The target is FHA domain-containing protein from Microbacteriaceae, and the binder is a nanobody. Residues are numbered sequentially along each chain.

Target sequence: MTVSTPRRYHRVGVGAAAIVLDTPVIVGRRPSAPRVVTGPEPRLVAVPSRNKEVSGSHVEIRQDGSAVVVTDLRSTNGTRVTIPGRLPVALRQGESIVVLAGTIVDIGDGNHLEILPLTRIIPQEESPL

Starting nanobody: QVQLQESGGGLVQAGGSLRLSCAASGRSFSDYVIGWFRQAPGKEREFVAAVDPDGSTSYNADSVKGRFTISRDNAKNTVSLQMNSLKPEDTAVYYCAAGEYTRLSAGGYDYWGQGTQVTVSS

Backbone model:
């Protein structure tokens, strides 16, 4: 954990929203907070699931340093990840994988989450050159 | 179709350094994520560090962040793990592995080396 305010964050696109990964984000049909919270409280993001393909708490997306880590929360129907330029891969239940910006995370019922590029914080003293 | 061989293990005092090497033979080494895992006696094999196929992105386990540096040289088909500030809890057999994705568990890596012993004395 840094002493100062975080400088650069990825966002995750969920529906029309772009959510900053300054805390873990849990996405699901009706997500709930973990029983034990050992860091910043996660943001809970509900998505529609007409066919109930999306588990209550389906996937966690978090930032670790500059890396984005996707964790399947032991979903019933699985989490599928497509890193740019690579074939889709299904996560094992409870598995964590490191991904890149542009990655699509498919959790079912048309819910495709997108890992967005780092958002830069421009320091006050940055030269305009 | 990739064969991996680790080297550089040995005995070192706490606070010391070692550099592990993973040499690959076979085609398409540069297509793989290369990871290092370790297994201490009585423990499961755990993720240590990984580097993307082009070497531009790496990821380290929390327990080794700031102390270990992974790098690769695709022209020589090698990956190195520089281990600094070694602690007794770093004692383990270290394995290199190759796979398509940076998975944080050993399952899903396609190719494995034979391992090299690292022992850190107090």
């Amino acid at each position: 954990m840094t002493v100062s305010t975080p400088r650069r964050y990825h966002r995750v696109g969920v529906g029309a929203a772009a959510i900053v990964l300054d805390t873990p984000v849990i996405v699901g049909r009706r997500p709930s907070a973990p029983r034990v919270v050992t860091g910043p409280e996660p943001r809970l993001v509900a998505v529609p699931s007409r066919n109930k393909e999306v588990s209550g708490s389906h996937v966690e997306i978090r930032q670790d340093g500059s890396a984005v880590v996707v964790t399947d929360l032991r979903s019933t129907n699985g989490t599928r990840v497509t890193i740019p330029g690579r074939l889709p891969v299904a996560l094992r239940q409870g598995e964590s994988i490191v991904v890149l910006a542009g990655t699509i995370v498919d959790i079912g019922d048309g819910n495709h989450l997108e890992i967005l590029p780092l958002t830069r914080i421009i320091p006050q003293e940055e030269s305009p050159l | 179709q990739v064969q991996l061989q680790e080297s550089g293990g040995g005995l070192v005092q706490a606070g010391g350094s070692l550099r592990l090497s993973c040499a690959a033979s076979g085609r398409s080494f540069s297509d793989y994520v290369i990871g290092w895992f370790r297994q201490a006696p009585g423990k499961e094999r755990e993720f240590v560090a990984a580097v993307d196929p082009d070497g531009s992105t790496s990821y380290n386990a929390d327990s080794v962040k700031g102390r270990f540096t992974i790098s690769r040289d695709n022209a020589k088909n090698t990956v190195s793990l520089q281990m600094n500030s070694l602690k007794p809890e770093d004692t383990a057999v270290y394995y290199c592995a190759a796979g398509e994705y940076t998975r944080l568990s050993a399952g899903g890596y396609d190719y494995w080396g034979q391992g090299t012993q690292v022992t850190v004395s107090s």

Every structure here is a computed model, and every verdict on a mutant comes from predicted interface quality, not from a measured affinity.

### Mutant 1: P53R, R103L, A106S

In CDR2, binder P53 only grazes target R86. In CDR3, binder R103 forms a salt bridge with target E95 but also sits near R92, another positive charge. Binder A106, also in CDR3, has no lasting contact with the target.

This mutant is a better predicted binder than the start and becomes the running best. L103 gives up the salt bridge and rests on target E95 and I97, while binder S105 gains a hydrogen bond to E95. R53 sits close to R86 despite the matching charge, and S106 still touches nothing. A nonpolar side chain probably suits I97, and it removes a positive charge from beside R92, but the three substitutions came together.

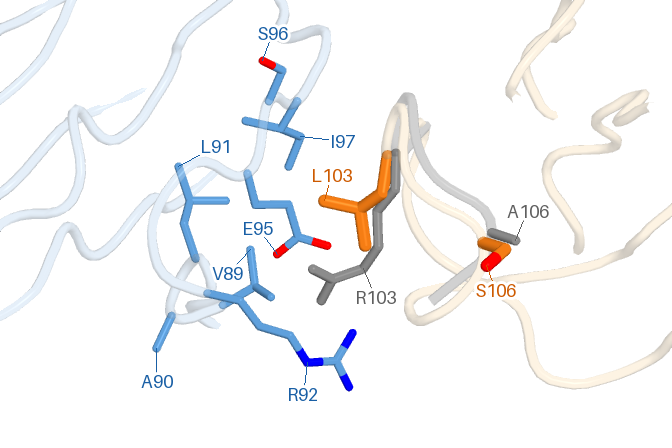
R103L and A106S in CDR3, with the old side chains gray, the new ones orange and target residues including R92, E95 and I97 blue. Dashes in these pictures mark polar contacts in a single prediction; a bond that most other predictions lack is treated as absent in the text.

### Mutant 2: E100Y, Y101W, L103V

All three substitutions are in CDR3. Binder E100 makes a backbone hydrogen bond to target R86. Y101 lies against R86, V89 and I97, and its side chain hydrogen-bonds to the backbone of L87. L103 covers E95 and I97.

The mutant is a far poorer predicted binder, and the running best stands. The model does not settle on a reliable placement, so its new contacts can't be read. Tryptophan is aromatic like tyrosine but bulkier, and it lacks the hydroxyl; that may matter at 101, though nothing here separates the three changes.

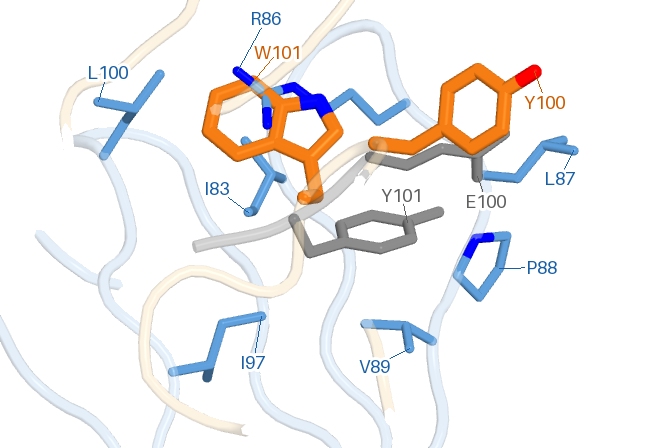
E100Y and Y101W laid onto the earlier design's pose, near target R86, L87, V89 and I97.

### Mutant 3: R53L, T57I, S105K

Binder R53 sits near target R86, and T57, also in CDR2, just brushes L100. In CDR3, S105 hydrogen-bonds to E95.

This is a far poorer predicted binder, so the running best is kept. L53 now rests on R86, and I57 makes only slight contact with A67, V98 and L100. K105 finds no lasting partner. The hydrogen bond to E95 is gone, as is the one from the backbone of binder G107 to target R92. Losing these polar contacts probably costs more than the small nonpolar gains return.

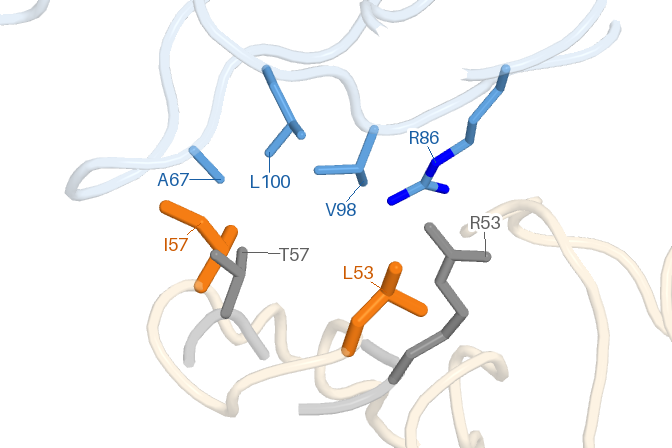
R53L and T57I in CDR2, with target A67, R86, V98 and L100.

### Mutant 4: R53E, T57M, G107E

R53 again starts beside target R86, and T57 at the edge of L100. Binder G107, in CDR3, offers a backbone hydrogen bond to target R92.

The mutant is a poorer predicted binder, and the running best does not change. On paper it gains a good deal: E53 forms a salt bridge with R86, M57 reaches V98 and L100, and E107 lies along R92. The G107 backbone hydrogen bond is lost, which may contribute, but the contacts do not really explain the result.

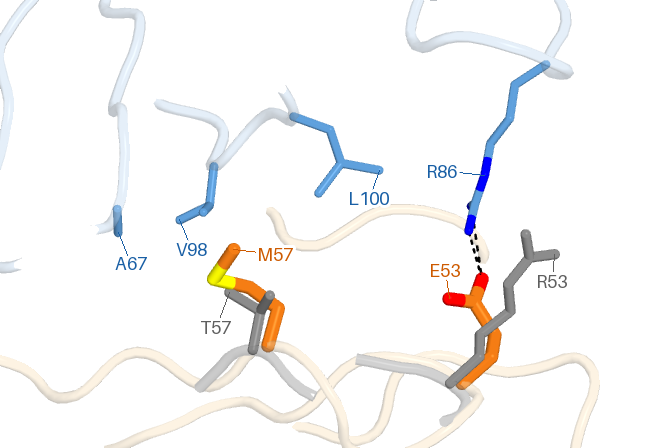
R53E and T57M in CDR2, facing target R86, V98 and L100.

### Mutant 5: L103F, L104S, S105K

Three neighbors in CDR3 change. Binder L103 covers target E95 and I97. L104 rests on S96 and pairs with it backbone to backbone. S105 hydrogen-bonds to E95.

The result is a far poorer predicted binder, and the running best carries on. No trustworthy arrangement emerges from the model, so there are no new contacts to compare. Serine at 104 is smaller and more polar than leucine, which may weaken the nonpolar part of this stretch, but the blame cannot be divided.

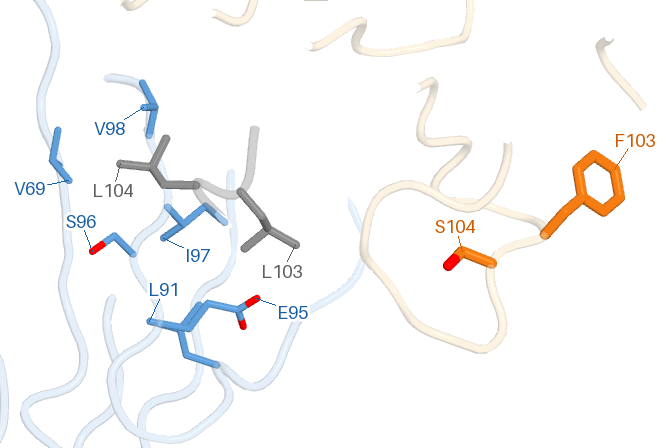
L103F and L104S laid onto the earlier design's pose, beside target E95, S96, I97 and V98.

### Mutant 6: S28T, T57V, T102M

Binder S28, in CDR1, has no steady partner on the target. T57 skims L100. T102, in CDR3, rests on V98 and pairs with it backbone to backbone.

This mutant is a better predicted binder and becomes the running best. V57 now sits firmly against L100, and M102 keeps both of the contacts T102 had with V98. T28 still touches nothing. Elsewhere, binder D52 gains a salt bridge with target R86, while Y59 loses its contact with A67. Swapping a polar side chain for a nonpolar one beside L100 is a plausible help, though not an isolated one.

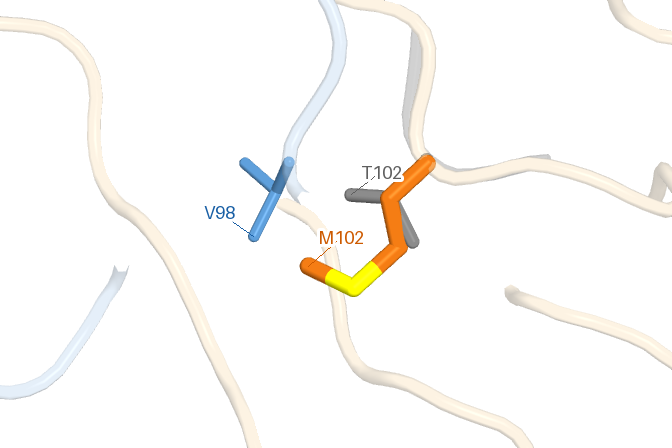
T102M in CDR3, against target V98.

### Mutant 7: Y101Q, L104P, S105D

Binder Y101 covers target R86, V89 and I97 and hydrogen-bonds to the L87 backbone. L104 holds S96 through its backbone and side chain, and S105 hydrogen-bonds to E95.

It is a far poorer predicted binder, and the running best holds. The modelled complex is too uncertain to yield contacts. Proline has no backbone NH to donate, and D105 would bring a negative charge toward the negative E95. Either could hurt, as could losing the aromatic ring at 101.

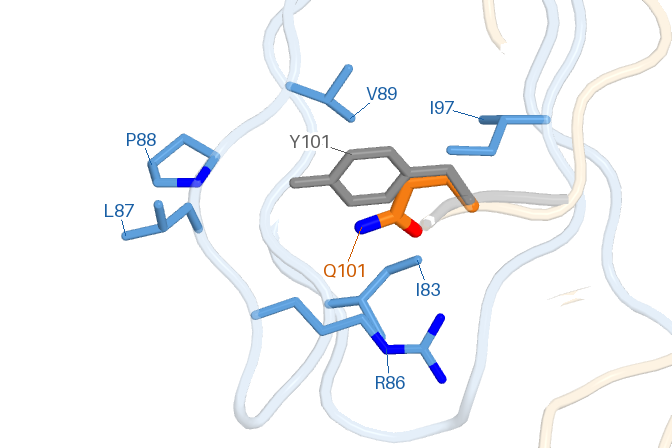
Y101Q laid onto the earlier design's pose, near target R86, L87, V89 and I97.

### Mutant 8: R53E, L103F, S105R

R53 sits by target R86, L103 covers E95 and I97, and S105 hydrogen-bonds to E95.

The prediction is for a far poorer binder, leaving the running best as it was. Yet new contacts abound: E53 pairs with R86, F103 spreads over V89, E95 and I97, and R105 forms a salt bridge with E95. R105 also sits close to R92, and that clash of like charges may offset some of the gain. Binder D52 loses its salt bridge with R86, and Y59 its hydrogen bond to D64.

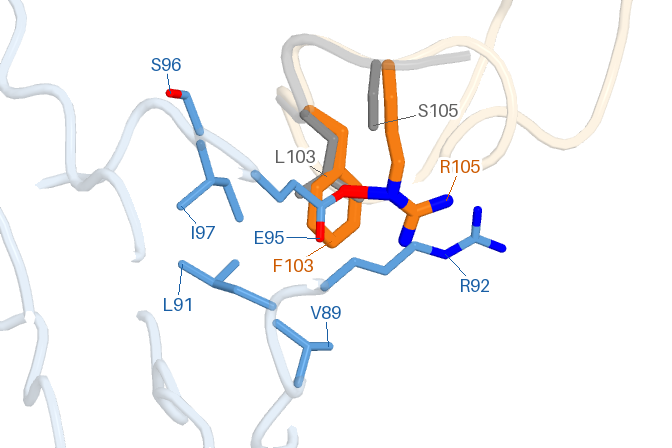
L103F and S105R in CDR3, with target V89, R92, E95 and I97.

### Mutant 9: R53Y, Y59R, Y101V

R53 neighbors target R86. Binder Y59, in CDR2, hydrogen-bonds to R62 and D64 and lies over D64, V69 and V98. Y101 covers R86, V89 and I97 and hydrogen-bonds to the L87 backbone.

This is a far poorer predicted binder; the running best remains in place. Y53 rests on R86, and R59 forms a salt bridge with D64 but keeps only V98 beneath it. V101 still meets V89 and I97 but loses R86 and L87. The likely cost is the loss of two aromatic side chains, which a new salt bridge does not repay.

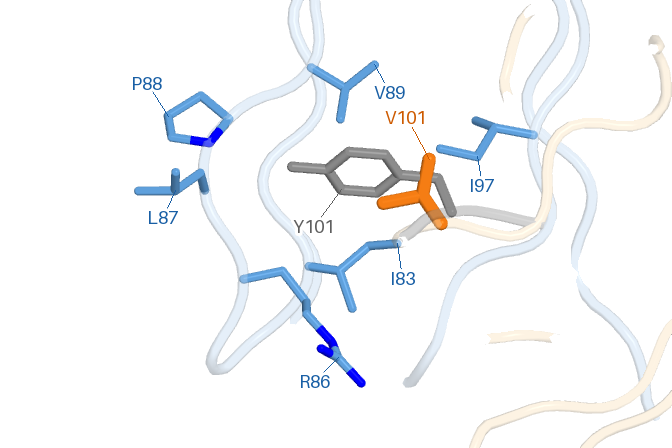
Y101V in CDR3, with target R86, L87, V89 and I97.

### Mutant 10: Y59V, L104Y, G107L

Y59 starts with its hydrogen bonds to target R62 and D64 and its cover over V69 and V98. L104 rests on and pairs with S96, and G107 only skims R92.

The mutant is a far poorer predicted binder, and the running best is retained. V59 reaches V98 alone. Y104 keeps the S96 pairing and spreads to V69 and V98, while L107 lies on R92. S105 loses its hydrogen bond to E95. Valine is too small to replace the tyrosine's reach and cannot hydrogen-bond through its side chain, a probable part of the loss.

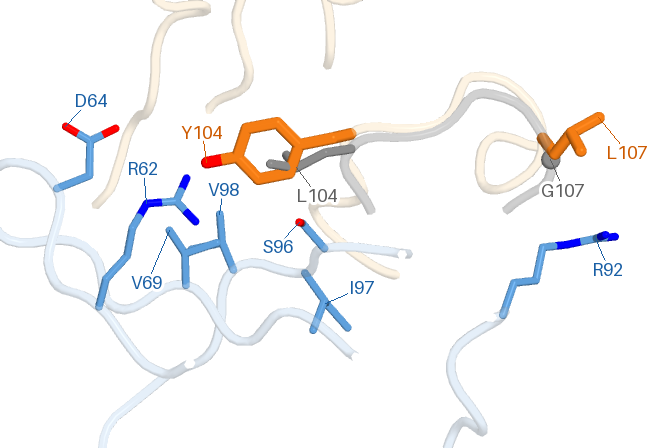
L104Y and G107L in CDR3, with target V69, R92, S96 and V98.

### Mutant 11: D52W, Y59F, L103V

Binder D52, in CDR2, forms a salt bridge with target R86. Y59 has the hydrogen bonds and cover already described, and L103 rests on E95 and I97.

This mutant is about as good a predicted binder as the running best, which is therefore kept. W52 trades the salt bridge for contact with I83 and L100. F59 loses the hydrogen bonds but still covers D64, V69 and V98, and V103 keeps both of leucine's contacts. Retaining the aromatic ring at 59 may be what limits the damage.

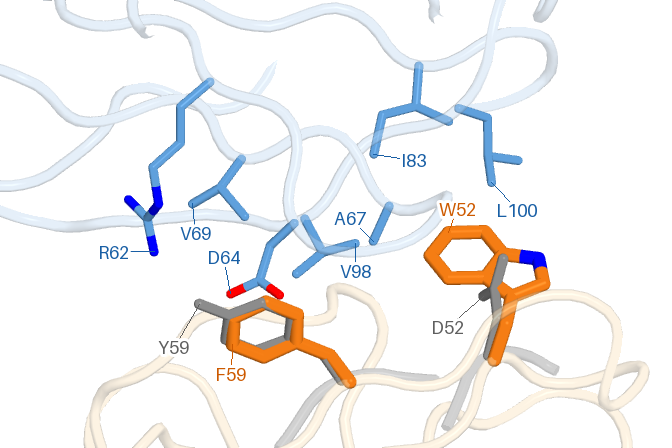
D52W and Y59F in CDR2, with target D64, V69, V98 and L100.

### Mutant 12: Y59K, Y101R, L103I

The same Y59 and Y101 contacts are at stake, along with L103's hold on target E95 and I97.

A far poorer predicted binder results, and the running best is unchanged. K59 still touches D64, V69 and V98 and adds a salt bridge with D64. R101 keeps the L87 hydrogen bond and its contact with V89 and I97 but leaves R86, and I103 matches leucine's contacts. Much is preserved, so the contacts explain little; the loss of both aromatic rings is the likeliest common cause.

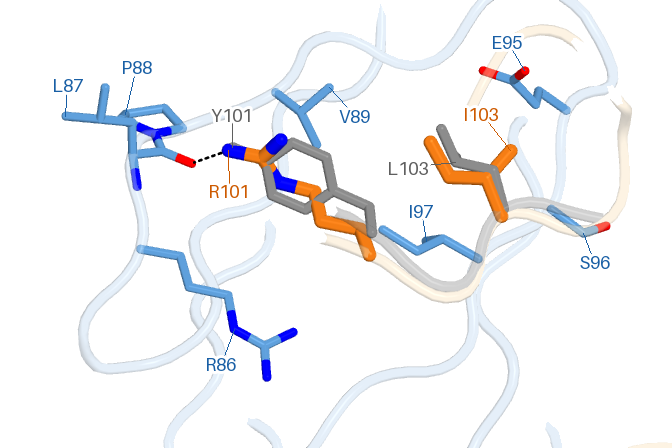
Y101R and L103I in CDR3, with target R86, L87, V89, E95 and I97.

### Mutant 13: S58Q, Y59Q, G107E

Binder S58, in CDR2, just touches target A67. Y59 makes its usual contacts, and G107 grazes R92.

The mutant is a far poorer predicted binder, and the running best survives. Q58 makes no more of A67 than serine did. Q59 keeps a hydrogen bond to D64 but loses R62 and V69, while E107 settles against R92. Glutamine is polar and has no ring, so it probably serves poorly beside the valines.

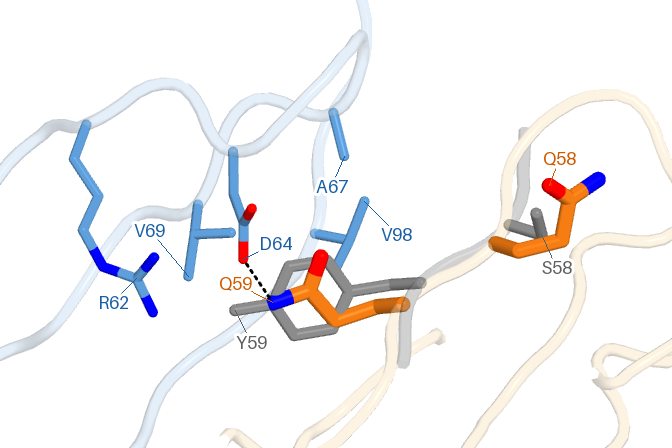
S58Q and Y59Q in CDR2, with target R62, D64, A67, V69 and V98.

### Mutant 14: R53K, V57W, S105N

R53 lies near target R86, V57 rests on L100, and S105 hydrogen-bonds to E95.

It is a far poorer predicted binder, so the running best is carried forward. K53 has no lasting contact. W57 spreads over V98, V99 and L100, and N105 rests on E95 and hydrogen-bonds to the S96 backbone. The contact picture looks healthy and does not explain the drop, though tryptophan may be too bulky at 57.

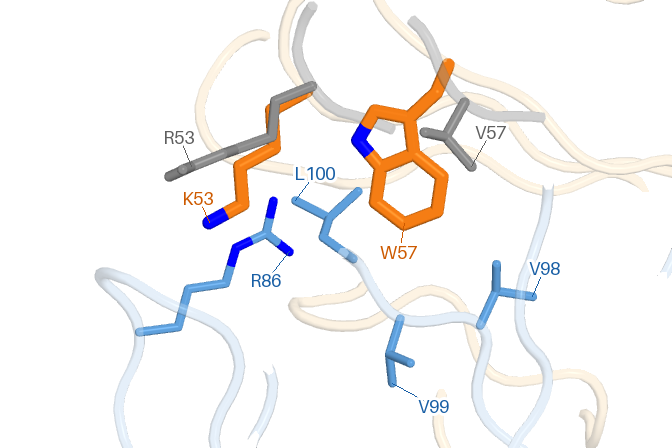
R53K and V57W in CDR2, with target R86, V98, V99 and L100.

### Mutant 15: I34M, E100D, Y109W

Binder I34, in CDR1, and Y109, in CDR3, have no steady contact with the target. E100 makes a backbone hydrogen bond to R86.

This is a better predicted binder and becomes the running best. D100 keeps the backbone hydrogen bond and adds a side-chain salt bridge with R86. M34 and W109 still do not touch the target. Binder D52 loses its salt bridge with R86, and Y59 its hydrogen bond to D64. The new pairing of opposite charges at 100 is a reasonable explanation, but the two changes away from the interface may also contribute.

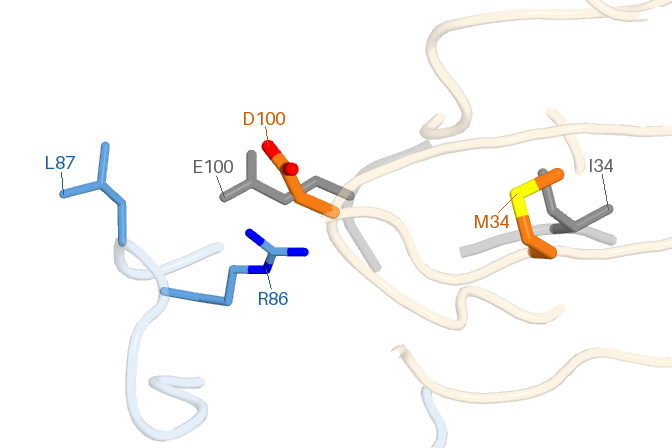
E100D and I34M, with target R86 and L87.

### Mutant 16: G99N, L104I, S105T

Binder G99, in CDR3, barely meets target R86. L104 rests on and pairs with S96, and S105 hydrogen-bonds to R92 and E95.

The mutant is a far poorer predicted binder, and the running best stays. Its pose is too unsure to show what replaces those contacts. L104I and S105T are both mild changes in chemistry, so the size of the drop is unexplained.

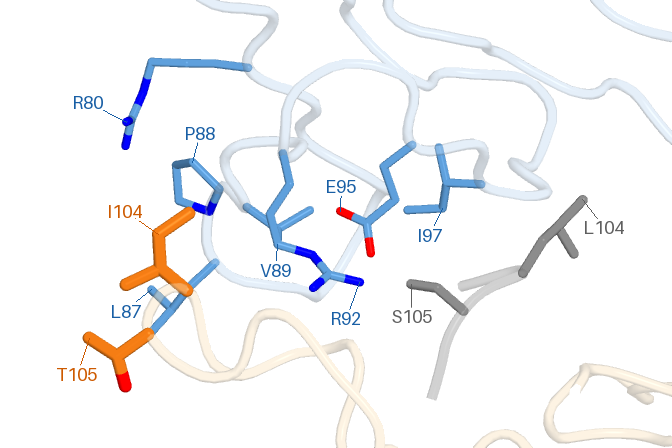
L104I and S105T laid onto the earlier design's pose, near target V89, R92, E95 and I97.

### The final design

The overall best is mutant 15, a far better predicted binder than the start.

Final nanobody: QVQLQESGGGLVQAGGSLRLSCAASGRTFSDYVMGWFRQAPGKEREFVAAVDRDGSVSYNADSVKGRFTISRDNAKNTVSLQMNSLKPEDTAVYYCAAGDYMLLSSGGWDYWGQGTQVTVSS

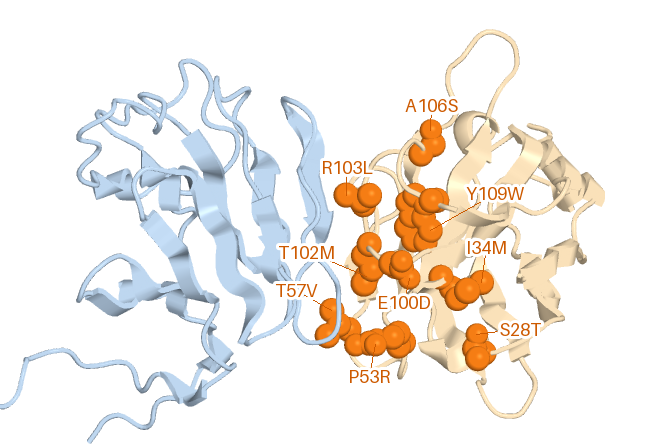
The whole final complex, with the target pale blue, the binder pale orange and the side chains that differ from the start shown as orange spheres.

### What this target wants from a binder

The predictions favor a CDR3 that runs along target S96 and V98, held by backbone pairing from binder L104 and M102. Leucine is the safest choice at 104: serine, proline, tyrosine and isoleucine all appear in far poorer mutants, though never alone. Methionine at 102 keeps threonine's contacts, but its own benefit is untested.

Position 101 favors tyrosine, which covers R86, V89 and I97 and reaches the L87 backbone. Tryptophan, glutamine, valine and arginine all accompany large losses. Position 59 favors an aromatic side chain over D64, V69 and V98. Phenylalanine is tolerated in one combination, while arginine, lysine, valine and glutamine all coincide with large drops, even where a salt bridge with D64 forms.

At 103, a nonpolar side chain of modest size suits E95 and I97. Leucine is favored and valine looks acceptable; phenylalanine and isoleucine appear only in failing combinations. At 57, valine fits beside L100, and larger side chains have not helped. Keep serine at 105, where it can hydrogen-bond to E95 and R92; every replacement tried coincides with a large loss. Glycine at 107 is also the cautious choice.

Target R86 is best met by aspartate at 100. Opposite charge is no general recipe, however: glutamate at 53 also pairs with R86, yet both mutants carrying it are poorer, and arginine stays favored there for reasons the contacts do not show. Above all, avoid trading the tyrosines or the 103–105 stretch for extra charge or bulk, since added contacts alone often fail to improve the prediction.